# Editing a nanobody against a DUF4406 domain-containing protein

The target is a DUF4406 domain-containing protein from a Chloroflexota bacterium.

Target sequence: MKRVYLATPITSVPETQRQTIVRWCHWYIQNALADKDVFCPAIEYDTRWANGPAQTEDDLIAIRDRSWAKLDSSDELHVLHPDLSTNAAIEFGYAMGLNLEKVVVIAFAEWLKGTLKNYRLRLLMHKSTVEFKSHSLAELGLVSTNH

Starting nanobody, numbered sequentially: QVQLVESGGGLVQAGGSLRLSCAVSGRTDSITAYGWFRQAPGKEREFVATILRKSGITLYADSVKGRFTISRDTAKNMVFLQMNSLKIEDTALYYCAVVDSFLSDIPVREEEYDYWGQGTQVTVSS

This is the structural model for those sequences.
């Protein structure tokens, strides 16, 4: 079974965007990654981001070390909107330095005006193992209810 | 189905050096980390060093920091432990081990390691 790290912006976006991202994470895991062993910080460590800040600098170091161990042991990185989160962008850059089988960069069409604007992130996408996908936010609303 | 074979152990005087080797064979594509452990007579097996497969990030037990170096030859599926400035308390049976799973953190506990070699003896004399 392939091991997948699913990275997303969490604390760097407004709450309504965060709720949309979490709903998308559940959908994406169930629909695109159903046959894979997925680690998703947005789902796994939500209390770390929403309800319990790191208590010390040692706590922050431990959280970082766990995240990097997870990435190191992953076969694939799937990263949503690395342009909206310093942490997601760092994880993307770290994963590009690793020799992962596959890296997928995902954006919501409604949040992305044209192309991913960050020039340095676009340079990191030059490897042949990197894919870009655009998803419509309408899928998130229309999949659950059709208003 | 991973097999590990350690070599390079032996008798060495205190202050001396040894290099241990570990040949890793079988289904190696899913290995995520490599480690060395040691067991002195009458003691629990203890962590010595680990190296992560992809990044090459290393971590050492405090007792060996600055004296021991873990490394890999990825082309030959080999793991090494260079042991310098050896002390009498370094006398132990040394084991190579690998992790074949998603890592929760940097793997320093023996229960995190899935496959083990039979060990190679290192004896440090005065």

All structures and binding outcomes here are computed predictions, with nothing measured.

## F102W/S104D

What do a larger ring and a new acid do in CDR3?

Result: F102W/S104D is predicted to be very helpful and becomes the incumbent, the design later mutants build on. Tryptophan keeps most of phenylalanine's packing, including target strand residues R3, V4 and F39, and its ring NH allows a hydrogen bond to target D37. Where serine only grazes target helix residues R66 and K70, aspartate forms salt bridges with both. Either edit could explain the gain.

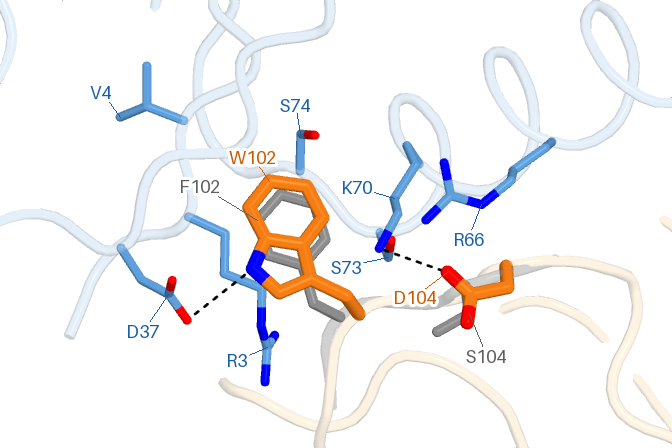
F102W/S104D with target R3, D37, R66 and K70; old side chains are gray, new ones orange and target residues blue. Only one of the repeated predictions is pictured each time, with dashes for its possible hydrogen bonds; a bond that most other predictions lack is treated as absent in the text.

## I57R/L103I

How does a CDR2 arginine fare alongside a CDR3 isoleucine?

Result: The predicted effect of I57R/L103I is positive, and both edits carry forward. Isoleucine 57 hardly reaches target D72, whereas the longer, positive arginine forms a salt bridge with it. Position 103 keeps its packing on target A69 and backbone hydrogen bond to S73 but sheds other contacts. Binder T32 gains a hydrogen bond to target R3. The salt bridge plausibly contributes, though it is not tested alone.

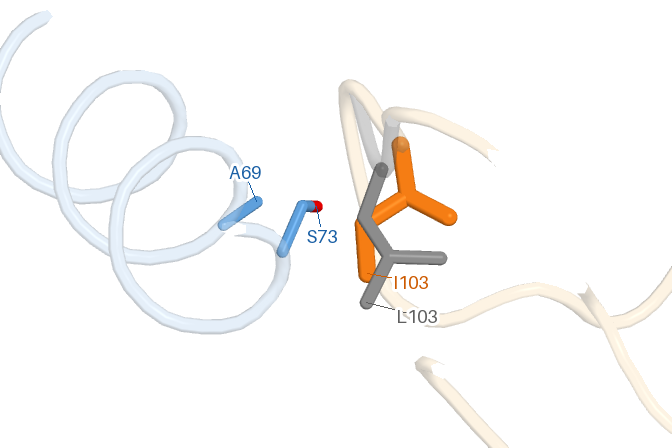
L103I beside target A69 and S73.

## I103L/D104S

What if two CDR3 positions revert to their starting residues?

Result: I103L/D104S is predicted to be very harmful. Leucine regains packing against target S73, but serine gives up the salt bridge to target K70. Binder T32 and D100 also lose bonds to target R3, and binder W102 exchanges its bond to target D37 for others. The new contacts apparently cannot cover these losses.

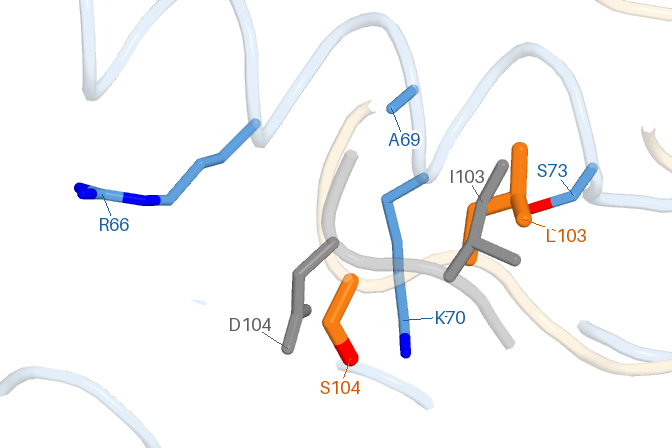
I103L/D104S with target R66, A69, K70 and S73.

## I31H/S55Y

What follows from adding rings to CDR1 and CDR2?

Result: I31H/S55Y has a strongly negative predicted effect. Position 31 goes from brushing target R3 to having no lasting contact. Tyrosine 55 lies against target L98, giving up serine's hydrogen bond to target D72, perhaps because its hydroxyl sits too far out.

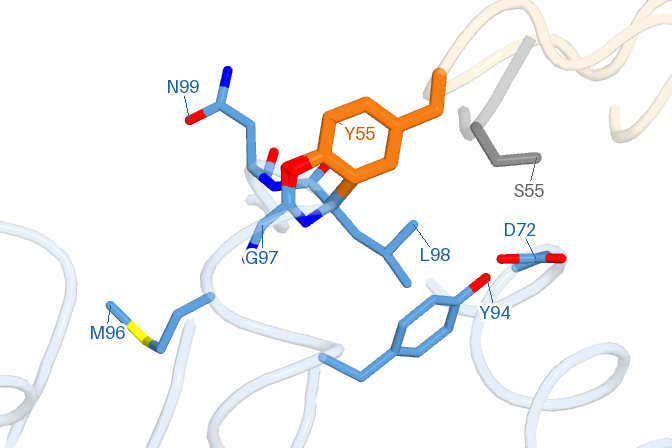
S55Y near target D72, Y94 and L98.

## K54R/S55K

How does more positive charge in CDR2 play out?

Result: K54R/S55K is predicted to do considerable harm. Arginine 54 keeps lysine's hydrogen bond to the target's S74 backbone and, like binder R53, gains a salt bridge to target loop residue D75. However, position 55 leaves target D72 for G97 and L98, while target R3 loses its bond to binder T32 and faces the like charge of binder R53. These costs seem to outweigh the added bridges.

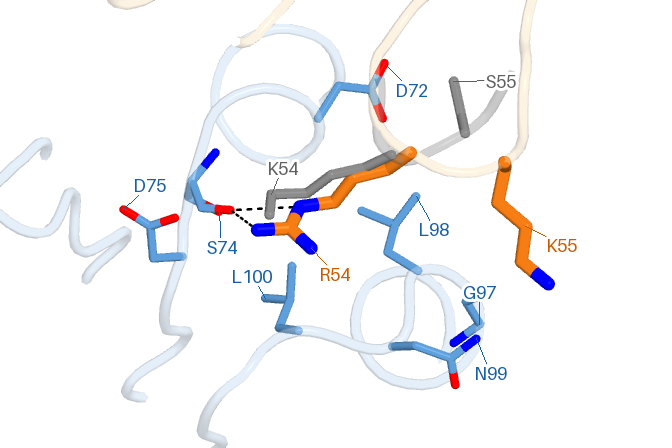
K54R/S55K with target D72, S74, D75 and L98.

## S55T/D104S

What happens with threonine in CDR2 and serine in CDR3?

Result: For S55T/D104S, the predicted effect is strongly negative. Threonine retains a hydroxyl yet loses the hydrogen bond to target D72, possibly hindered by its extra methyl. Serine 104 reaches target K70 with a hydrogen bond in place of a salt bridge. The two costs cannot be separated.

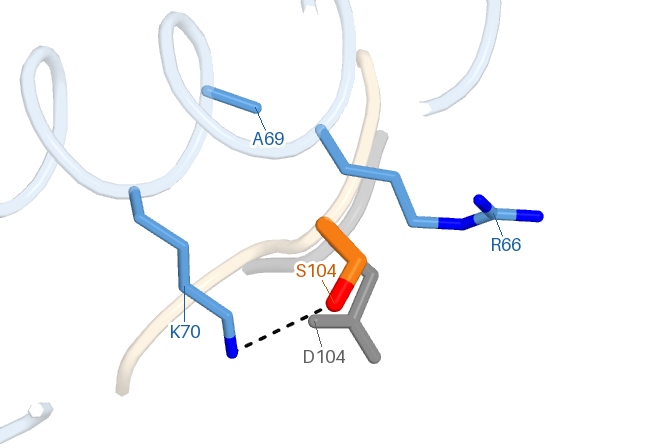
D104S beside target R66, A69 and K70.

## L52F/D104F

What does a phenylalanine in each of CDR2 and CDR3 bring?

Result: L52F/D104F is predicted to be highly harmful. It replaces a leucine resting against target D72 and the acid paired with target K70. The mutant cannot be placed reliably on the target, so the rings' contacts are unknown.

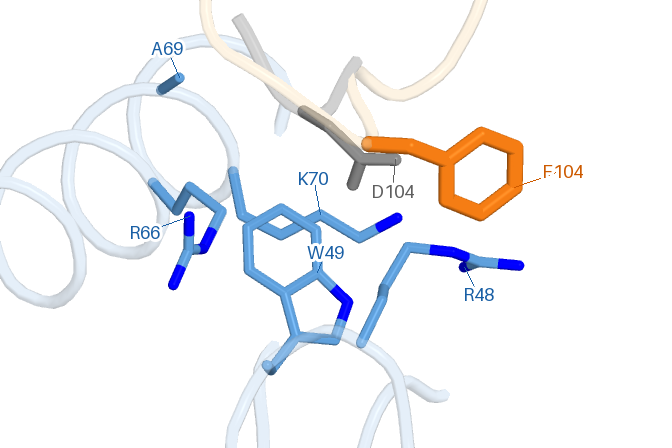
D104F with target R48, W49, R66 and K70.

## T32I/W102R

How do isoleucine in CDR1 and arginine in CDR3 compare with the incumbent?

Result: T32I/W102R is predicted to be harmful. Isoleucine still meets target S73 but lacks threonine's hydroxyl for bonding to target R3. Arginine gains a hydrogen bond to target S74, yet forfeits most of tryptophan's packing and its bond to target D37. It also approaches target K70, which probably repels it.

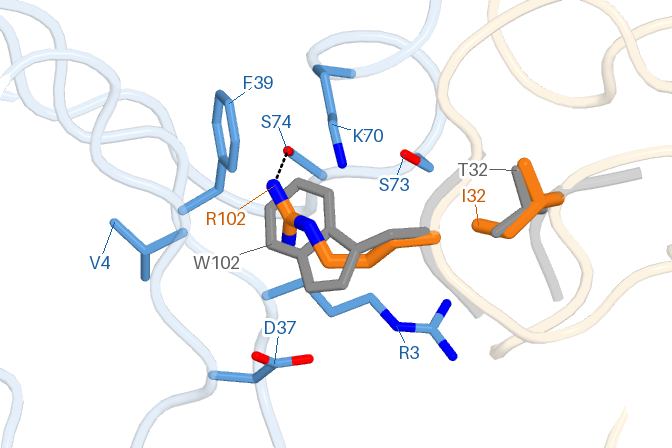
T32I/W102R among target R3, D37, F39, K70 and S74.

## T32Y/D104Q

What if binder position 32 grows and 104 becomes an amide?

Result: The predicted effect of T32Y/D104Q is large and negative. Tyrosine may be too bulky for threonine's place beside target R3 and S73, and neutral glutamine cannot form a salt bridge with target K70. The modelled complex is too uncertain to confirm either idea.

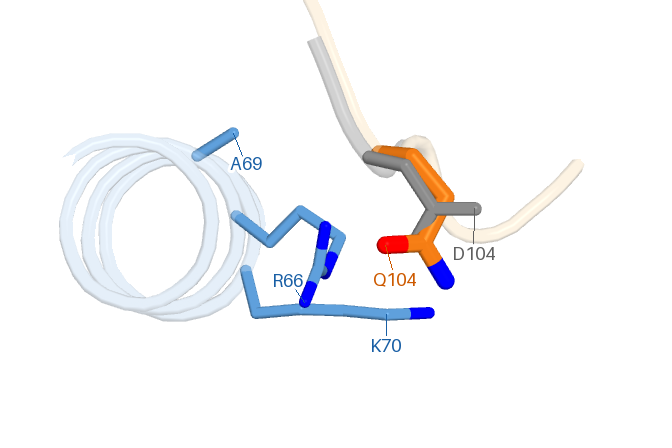
D104Q near target R66, A69 and K70.

## T32L/S55N

What comes of replacing small hydroxyl residues in CDR1 and CDR2?

Result: T32L/S55N is predicted to be very harmful. The side chains it removes make hydrogen bonds to target R3 and D72, respectively. Their loss may matter, but no dependable arrangement emerges to show what the replacements do.

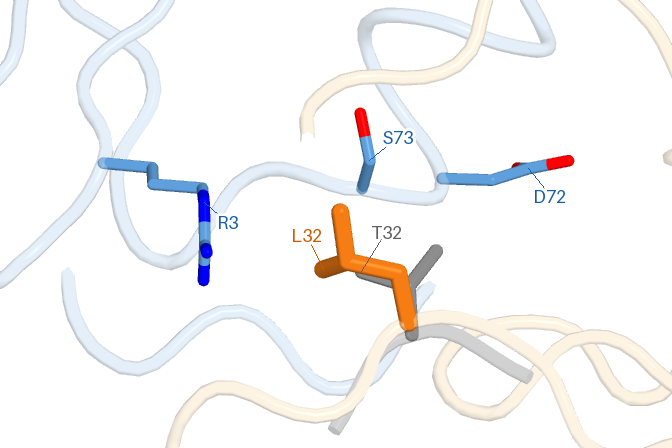
T32L beside target R3, D72 and S73.

## S55G/I103V

How does trimming side chains in CDR2 and CDR3 turn out?

Result: S55G/I103V has a sharply negative predicted effect. Glycine lacks the hydroxyl that bonds to target D72, and valine offers less surface than isoleucine for covering target A69. These are chemical inferences, since the mutant's placement is uncertain.

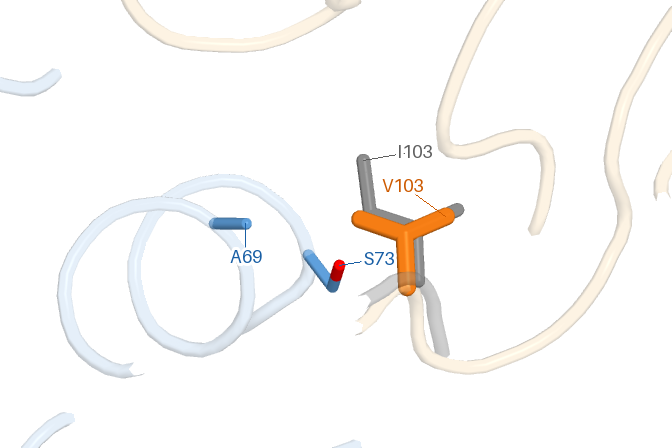
I103V with target A69 and S73.

## D105T/V108T

What do two threonines further along CDR3 change?

Result: D105T/V108T is predicted to be helpful and becomes the incumbent. Position 105 only skims target A69 before and after, and 108 makes no lasting contact in either form. Binder R57 gains a hydrogen bond to target Y94, but the edited residues' own contacts do not explain the improvement.

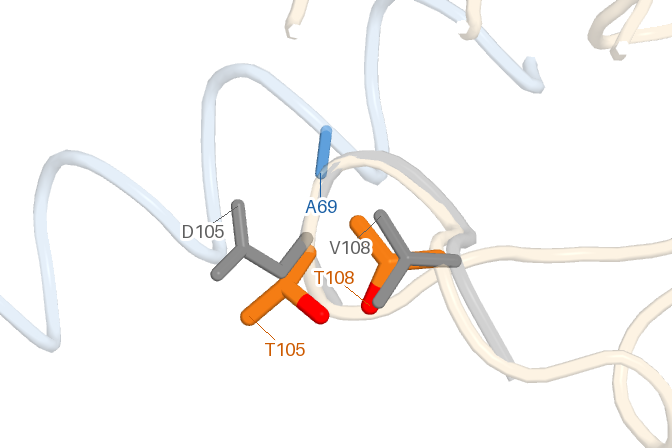
D105T/V108T with target A69.

## T32E/T105I

What about an acid in CDR1 and another isoleucine in CDR3?

Result: T32E/T105I is predicted to be highly harmful. Glutamate might seem a natural partner for target R3, but it may not fit where threonine bonds to that residue and rests against target S73. Binder T105 has little contact to lose. Without a trustworthy modelled complex, the cause stays open.

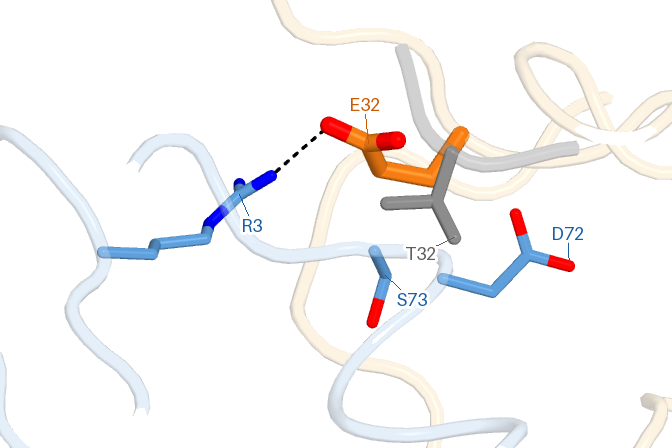
T32E near target R3, D72 and S73.

## I106L/E111S

How do an isomer swap and one less acid in CDR3 fare?

Result: I106L/E111S is predicted to be harmless but brings no gain, so the incumbent stays. Neither position steadily engages the target, before or after. The hydrogen bond from binder R57 to target Y94 disappears, suggesting that it is dispensable.

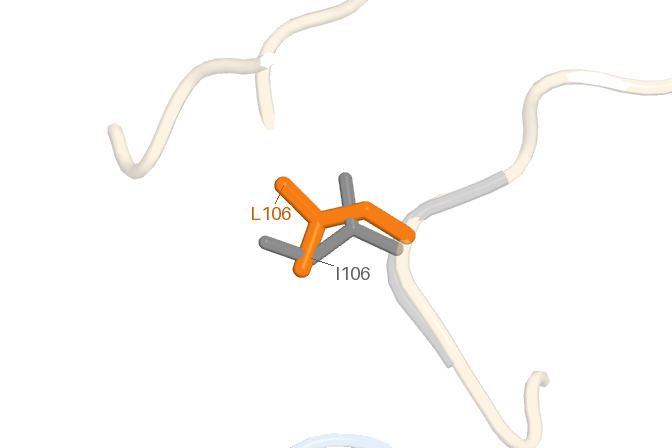
I106L, with no target residue close enough to draw.

## D29S/I106L

What if that leucine is paired with a CDR1 serine?

Result: The predicted effect of D29S/I106L is roughly neutral, and neither edit is kept. Aspartate 29 grazes target loop residues K2 and D75, serine grazes only D75, and position 106 remains unengaged. Such marginal contacts appear to matter little.

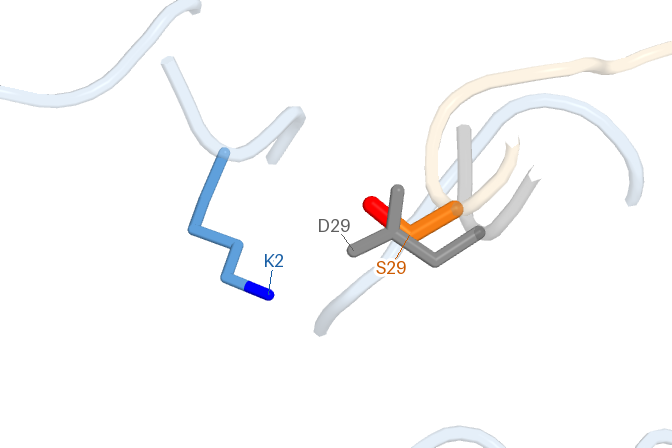
D29S beside target K2.

## R57I/W102F

What happens when binder positions 57 and 102 revert?

Result: R57I/W102F is predicted to be very harmful. Isoleucine loses the salt bridge to target D72 and the hydrogen bond to target Y94. Phenylalanine preserves much of the packing but loses contact with target V4 and cannot hydrogen-bond to target D37. Extra packing by binder K54 and I103 apparently does not compensate.

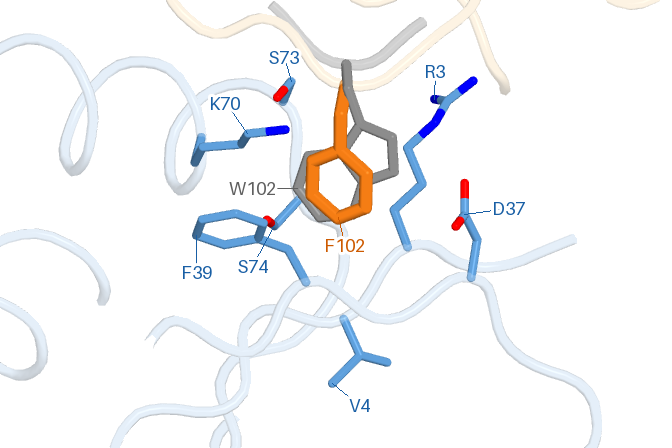
W102F among target R3, V4, D37, F39 and K70.

## R57V/D104F

How do nonpolar residues serve at charged positions in CDR2 and CDR3?

Result: R57V/D104F has a strongly negative predicted effect. Valine loses arginine's hold on target D72 and Y94. Phenylalanine merely brushes target D65, R66 and A69, whereas aspartate pairs with target K70. Losing both salt bridges to this helix is the likely cause.

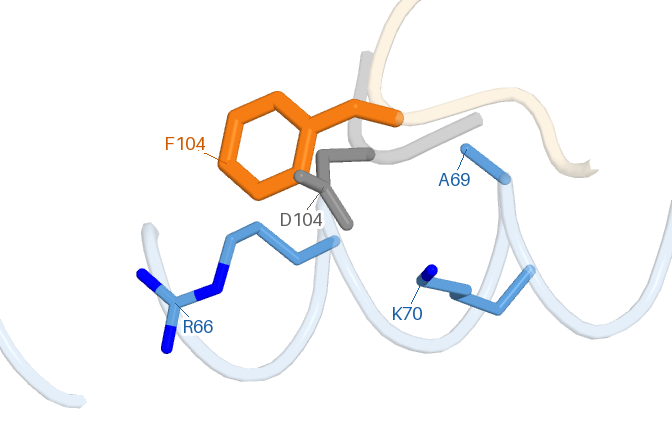
D104F beside target R66, A69 and K70.

## What does this target want from a binder?

The best design carries I57R/F102W/L103I/S104D/D105T/V108T. It is predicted to be far better than the start, with a confidently modelled interface.

Final sequence: QVQLVESGGGLVQAGGSLRLSCAVSGRTDSITAYGWFRQAPGKEREFVATILRKSGRTLYADSVKGRFTISRDTAKNMVFLQMNSLKIEDTALYYCAVVDSWIDTIPTREEEYDYWGQGTQVTVSS

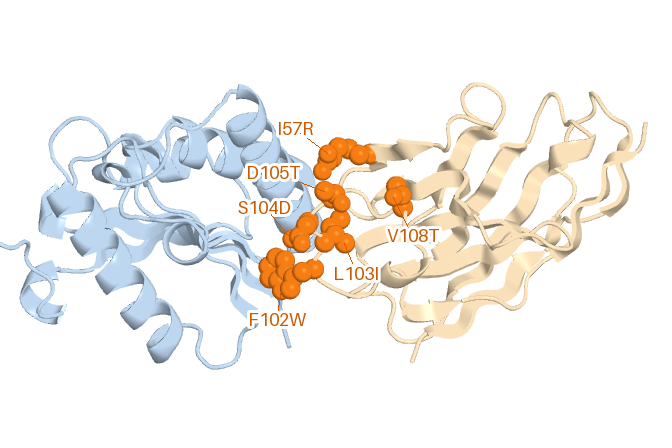
The final complex, with the target pale blue, the binder pale orange and side chains that differ from the start as orange spheres.

The predictions favor matching the charges along the target's helix, with an acid at binder 104 facing target K70 and R66, and arginine at binder 57 facing target D72. At binder 102 they favor tryptophan, a broad ring that covers the target's strand residues and donates a hydrogen bond to its D37.

Small hydroxyl side chains are preferred at binder T32 and S55, which bond to target R3 and D72, respectively. Aliphatic binder residues L52 and I103 supply packing against target D72 and A69. Threonines at binder 105 and 108 are favored together for unclear reasons, while 29, 106 and 111 tolerate the edits tried.

Because every mutant pairs two edits, each single-position preference is an inference. Within that limit, the predictions argue against neutralizing binder 57 or 104, placing positive charge at 102, or replacing T32 or S55, even when the substitution offers new contacts.